# A helical minibinder against a polyketide cyclase

The surface covered by the binder ran along the target's C-terminal helix and across neighboring helices, loops and strands, with hydrophobic side chains bordered by charged ones. The target was a polyketide cyclase from Bacteroidetes bacterium 41-46, and the binder was an 86-residue miniprotein that presented two helices to it.

Target sequence: MGRQIRVSRPASELFAIFSDLTNFTRGLPKEQLDKAEVVASADSIRGKMQGFEIGIKVGEKIPFSVVKYESFGPSPIPFRIYVRIEDAGALESLFNIEIEAELSGMFKMMLGGKLQEAVNQLTDRLESAIG

Starting binder: PSPSSRRRLITIFYAALAPVLDRFRRELRPELIQFYKKFLKNGKMSEEEKAEMKYLFKLINPLRDLIEILRDAAKKLKDDEDRKDQ

Here is the predicted structure of the unmutated complex.
């Protein structure tokens, strides 16, 4: 779980952006979308890269508070992503990201720390850029 | 929220995510190789562990492609914003 950071965006703005996955394909170059065979809607995005198919879908939404994403497609490692938002007044929000992956005990120890480190680094970079 | 404000946030997110994923990718392969060598010396893997190992090794090249996509997207969005500011 990433630490909670303060961001200079209203909770409604953050929720609107993260709850509609077309927001994330809109910024991608068309050549790359076509090459990766990206198919996107408000509630799902999937693609294929070098024969590797991966997708995420919006699994749960709590308005202005939570967007939960779930992996879908062929994969031995299911995962979930949580974006959590709290109104902090003055057009600001508290924000954090959590990633959960279903790994065997052997790889849970090895990879769990690497995933947590990645979430921490992303959180630090976002705080520096948006805080 | 304005379309300009939304694009800036998306640009920031792509620019932040790409180097994080790249570091994760660079560190993943040596860890997997080290783990595989220990398995060869010490025992058998379960079918679940074999499937996870195979999947993780296969993930490295797609991650590289994703990182390039994110970098290109962040650069293009930043370039578009710079032109509008001129």
């Amino acid at each position: 779980m990433g630490r909670q950071i303060r961001v200079s965006r209203p909770a409604s703005e953050l929720f609107a952006i993260f709850s509609d996955l077309t927001n994330f394909t809109r910024g991608l170059p068309k050549e790359q979308l076509d090459k990766a065979e990206v198919v996107a809607s408000a509630d799902s995005i999937r693609g294929k890269m070098q024969g590797f198919e991966i997708g995420i879908k919006v699994g749960e939404k709590i308005p202005f508070s939570v967007v939960k994403y779930e992996s879908f497609g062929p994969s031995p490692i299911p995962f979930r992503i949580y974006v959590r938002i709290e109104d902090a007044g003055a057009l600001e929000s508290l924000f954090n990201i959590e990633i959960e992956a279903e790994l065997s005990g052997m790889f849970k120890m090895m990879l769990g720390g690497k995933l947590q480190e990645a979430v921490n680094q992303l959180t630090d970079r976002l705080e520096s850029a948006i805080g | 929220p304005s379309p300009s404000s939304r694009r800036r946030l998306i640009t920031i997110f792509y620019a932040a995510l790409a180097p994080v994923l790249d570091r994760f990718r660079r560190e993943l392969r040596p860890e997997l190789i080290q783990f595989y060598k220990k398995f060869l010396k010490n025992g058998k893997m379960s079918e679940e562990e074999k499937a996870e190992m195979k999947y993780l090794f296969k993930l490295i090249n797609p991650l590289r492609d994703l990182i390039e996509i994110l970098r290109d997207a962040a650069k293009k969005l930043k370039d578009d914003e710079d032109r509008k500011d001129q």

All structures here were computed, and every binding outcome was judged from those models rather than measured. Each variant was built from, and compared with, the parent sequence, meaning the best design up to that point. Substitutions always refer to the binder.

## Helix 2 and the end of helix 1

For the binder carrying D65S, D72E and A73T, predicted association with the target was on par with the parent sequence. Binder S65 gave up the aspartate's hydrogen bond to target Q50, while E72 kept the bond to target Q32 and T73 still rested on target L28. The Q50 bond therefore seemed dispensable. The starting design remained the parent.

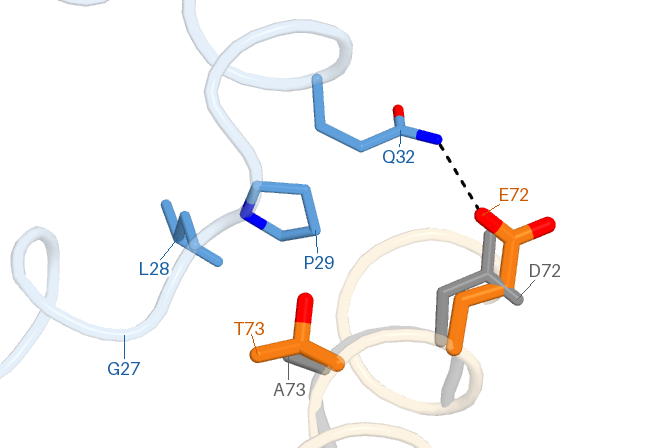
A73T and D72E near target G27, L28, P29 and Q32, with old side chains gray, new ones orange and target residues blue. These views use one predicted model apiece and draw its polar contacts as dashes; the text follows the consensus of the predictions, so the two can differ.

The F35L, E49K, L59I and D65A variant was predicted to bind about as tightly as the parent sequence, which was retained. Binder L35 kept the phenylalanine's contacts with target M106 and F107 but no longer reached M110, and K49 moved from target M106 to F107. Binder I59 lost its hold on target F52, and A65 only grazed target Q50, suggesting some slack at these positions.

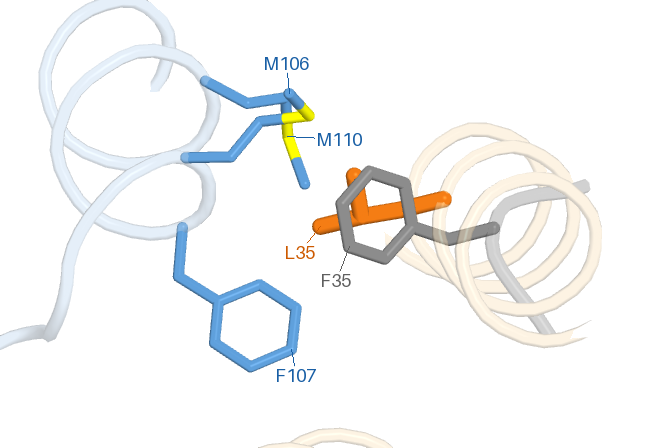
F35L beside target M106, F107 and M110.

## The hydrophobic face of the binder

In predicted binding, the L9A, E27G, L32Q and F35L variant was severely impaired and was dropped. No reliable pose emerged, so only the old contacts offered clues. Binder L9 had packed against target I17 and I130, and binder E27 had formed a salt bridge with target K114. Alanine and glycine could supply neither interaction, and glycine also tends to destabilize helices, but no single cause was isolated.

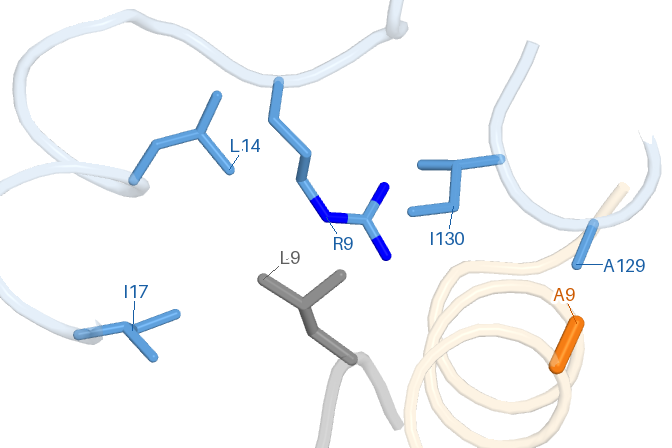
L9A near target R9, L14, I17, A129 and I130, with the variant laid onto the parent's pose.

The Y14L, L28K and Y55H variant's modelled binding fell far short of the parent sequence, and it too was discarded without a dependable pose. Binder Y14 had hydrogen-bonded to the backbone of target F24 and packed on target F24, G27 and L28. Binder Y55 had lain against target F52, S75, P76 and I77. Replacing both large rings, while putting a charge near target L111, plausibly cost too much packing.

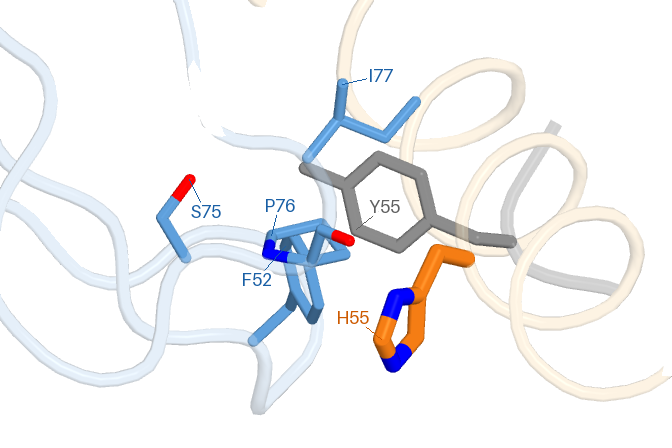
Y55H beside target F52, S75, P76 and I77.

With R6E, L9H and Y55F in place, the target was predicted to be engaged less well than by the parent sequence, which stayed. Binder E6 turned a like-charge pairing with target R26 into a salt bridge, but left target I17. Binder H9 hydrogen-bonded to target R9 and lost target I130, while F55 kept the tyrosine's packing without its bond to target S75. The new polar contacts apparently did not repay the losses.

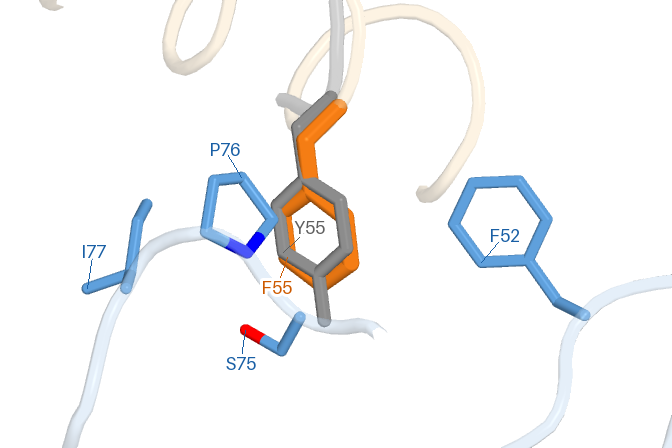
Y55F among target F52, S75, P76 and I77.

## Along the target's C-terminal helix and its flanks

For the binder carrying A16E, R23N, L59M and I69T, predicted association was favored over the parent sequence. Binder E16 kept the alanine's packing on target R125 and L126, reached A129, and formed a salt bridge with R125. Binder N23 hydrogen-bonded to target Q121, where arginine had only packed. M59 stayed on target F52, and T69 kept target Q32 but lost L28. The salt bridge offered an attractive explanation, although it was not tested alone. This variant became the parent sequence.

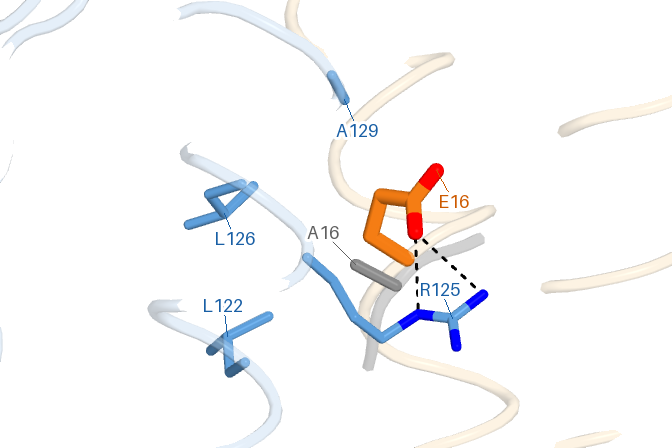
A16E beside target L122, R125, L126 and A129.

The R6M, M59V and E81Y variant was expected to bind about as tightly as this new parent, and was not adopted. Binder M6 added target A16 to its contact with I17, V59 still met target F52, and position 81 made no lasting contact before or after. Position 59 appeared to accept several hydrophobic shapes.

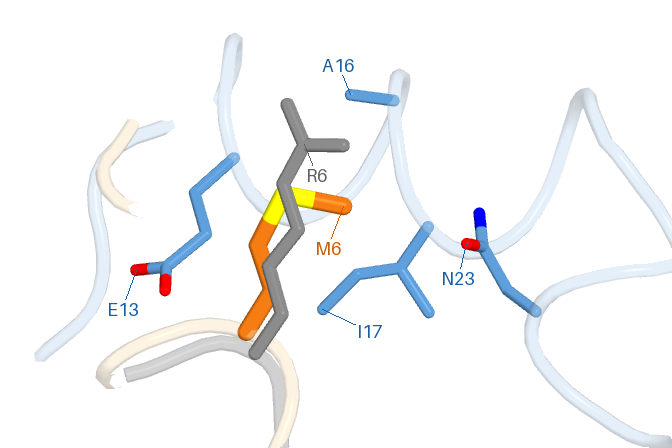
R6M near target E13, A16, I17 and N23.

Predicted binding of the S2N, F35L and E49K variant was essentially unchanged, so the parent stayed. Binder position 2 remained out of steady contact, and L35 preserved packing on target M106, F107 and M110. Binder K49 lay against target F107 as the glutamate had, suggesting that its charge mattered little there.

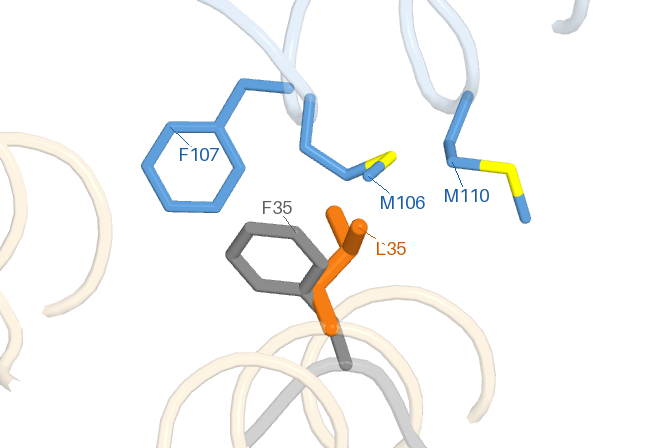
F35L against target M106, F107 and M110.

The E16D, P19Q and N23T variant's computed binding greatly underperformed the parent sequence, and it was rejected. The model found no trustworthy pose. Binder E16 and P19 had both contacted target R125, and binder N23 had bonded to target Q121. Aspartate keeps glutamate's charge but is one carbon shorter and less suited to helices, so reach may have mattered, as may either accompanying substitution.

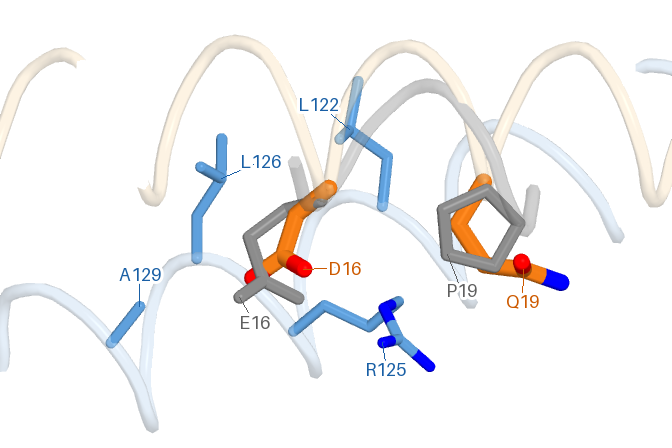
E16D and P19Q near target L122, R125, L126 and A129, with the variant laid onto the parent's pose.

With I10L, I12Y and E16F in place, modelled engagement was far worse than for the parent sequence, which was kept. Binder L10 still packed on target N23 and F24, and Y12 touched target A129 as well as I130. Binder F16 retained the glutamate's packing partners but could not form its salt bridge, and binder P19 lost target R125. Added hydrophobic bulk seemed a poor exchange for charge pairing, though the contacts hardly explained so large a drop.

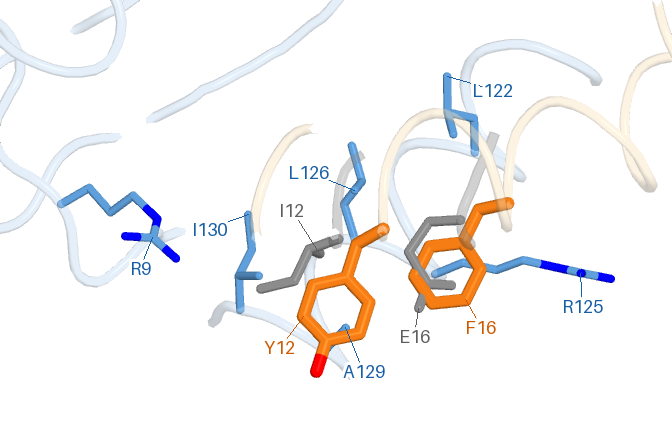
E16F and I12Y beside target R9, L122, R125, L126, A129 and I130.

## Around target F24 and F107

For the binder carrying Y14L, F35L, F39I and P62E, predicted association was disfavored relative to the parent sequence, and the variant was set aside. Binder L14 merely brushed target F24, losing the tyrosine's backbone hydrogen bond and broad packing. L35 kept its contacts, I39 gained target M106 and F107, and E62 kept target M49 but lost F52. Since F35L had been tolerated elsewhere, position 14 was a likelier contributor.

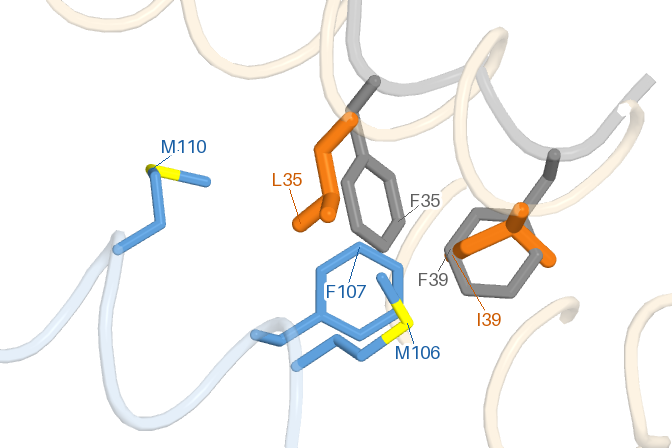
F35L and F39I near target M106, F107 and M110.

The Y14F, V20M and D65L variant was predicted to bind far less tightly than the parent sequence and was not kept. The binder shifted on the target. Its F14, lacking the hydroxyl, lost the backbone bond and packed on target L21, F24, I56 and Y69. Binder M20 exchanged target Q121 and L122 for I99, while L65 traded a salt bridge with target K35 for packing on target M49, F52, E53 and I54. The lost polar contacts may have helped to position the helices.

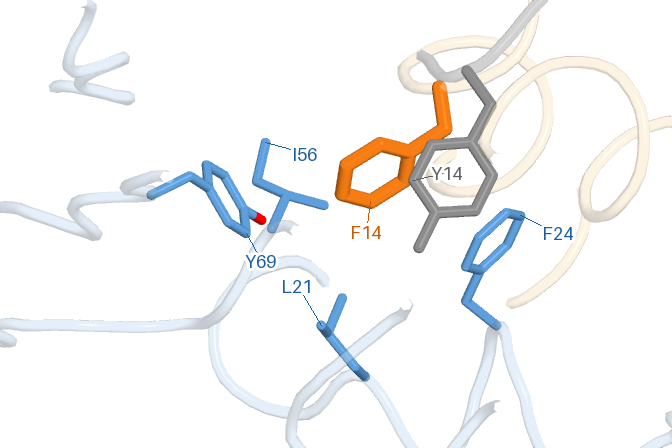
Y14F among target L21, F24, I56 and Y69, with the parent binder laid onto the new pose.

In predicted binding, the E16R, N23Q and E52S variant was impaired, leaving the parent in place. Binder R16 still packed on target R125 and L126, but put a positive charge where the salt bridge had been. Q23 lost the bond to target Q121. Binder S52 kept target I77 and F107 but lost the glutamate's hydrogen bonds to the side chain and backbone of target S104. Any of these losses could have contributed.

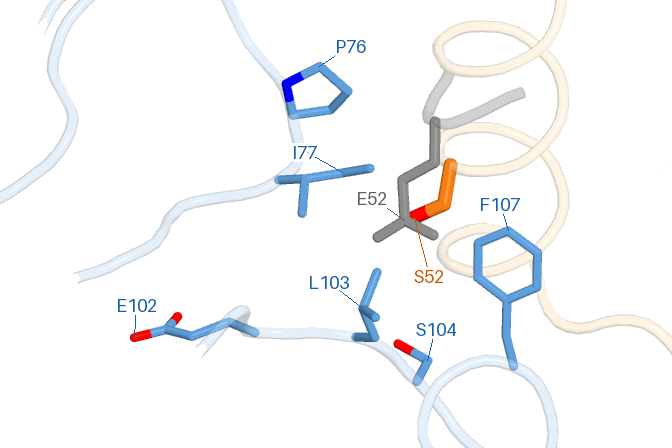
E52S near target P76, I77, E102, L103, S104 and F107.

## The margins and the binding face

The T11A, I60L and D72E variant's predicted binding outperformed the parent sequence, and it became the new parent. None of these positions held a steady target contact before or after, so direct contacts did not explain the gain. Elsewhere, binder F24 gained target L111, binder L28 gained target M110, and binder E49 bonded to the backbone of target M106. All three new residues favor helices more than those they replaced, so an indirect structural effect was plausible.

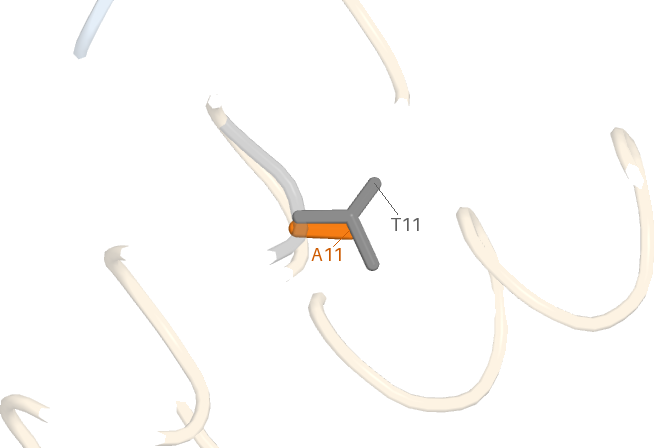
T11A, with no target residue close enough to be drawn.

With L9R, I10R, I12T and E16Q in place, the target was predicted to be engaged far worse than by the parent sequence, which was retained. Binder L9, I10 and I12 had together covered target I17, N23, F24 and I130, whereas their polar replacements scarcely touched the target. Binder Q16 kept a hydrogen bond to target R125 but no salt bridge. The start of helix 1 appeared to have lost its hydrophobic grip.

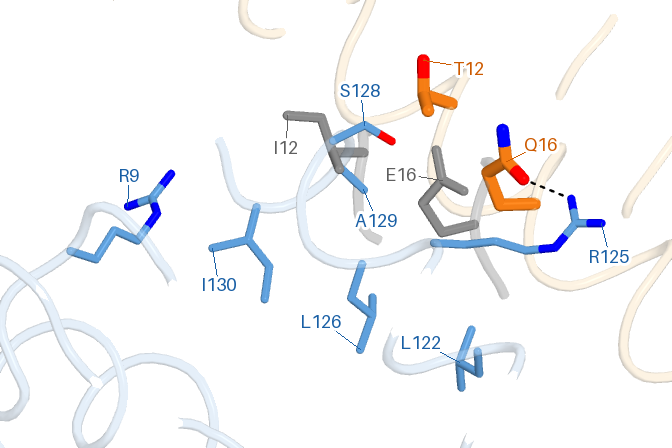
E16Q and I12T near target R9, L122, R125, L126, S128, A129 and I130.

For the binder carrying I12K, F35W, P62M and T69K, predicted association matched the parent sequence, and the substitutions were not carried forward. Binder K12 still packed on target I130, presumably through its hydrocarbon stem. W35 exchanged target F107 and M110 for M109, M62 exchanged target F52 for I54, and K69 made a backbone hydrogen bond with target Q32. These trades seemed to balance.

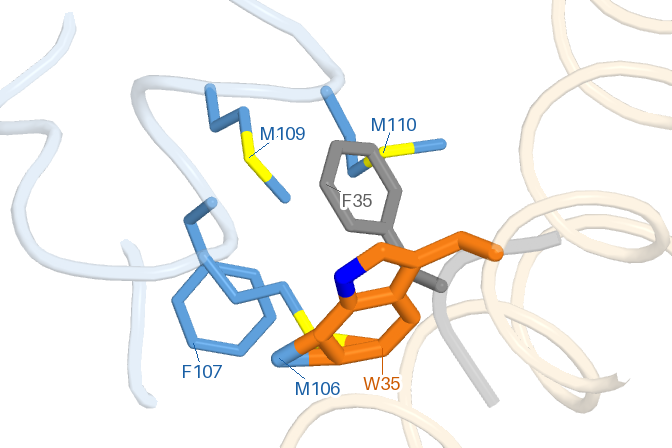
F35W beside target M106, F107, M109 and M110.

## What this target wants from a binder

The best design overall carried T11A, A16E, R23N, L59M, I60L, I69T and D72E. It had a confidently modelled interface and was predicted to bind better than the start.

Final binder: PSPSSRRRLIAIFYAELAPVLDNFRRELRPELIQFYKKFLKNGKMSEEEKAEMKYLFKMLNPLRDLIETLREAAKKLKDDEDRKDQ

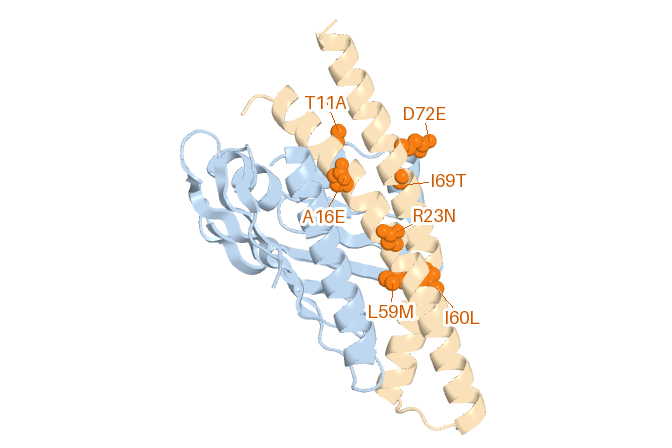
The final complex, with the target pale blue, the binder pale orange and side chains that differ from the start as orange spheres.

Because substitutions came in groups, preferences at single positions remained inferences. On binder helix 1, the predictions favored hydrophobic L9 and I10 against target I17, I130 and F24, and Y14 for both its ring and its bond to the target backbone. They favored glutamate at position 16 opposite target R125, with V20 and E27 retained along the same target helix. On binder helix 2, they favored keeping E52 for target S104 and Y55 against target F52, S75 and P76.

Binder positions 35 and 59 accepted varied hydrophobic side chains, and position 49 accepted either charge. The predictions argued against small or polar residues at position 9, replacing either tyrosine, and giving up the length or negative charge of E16.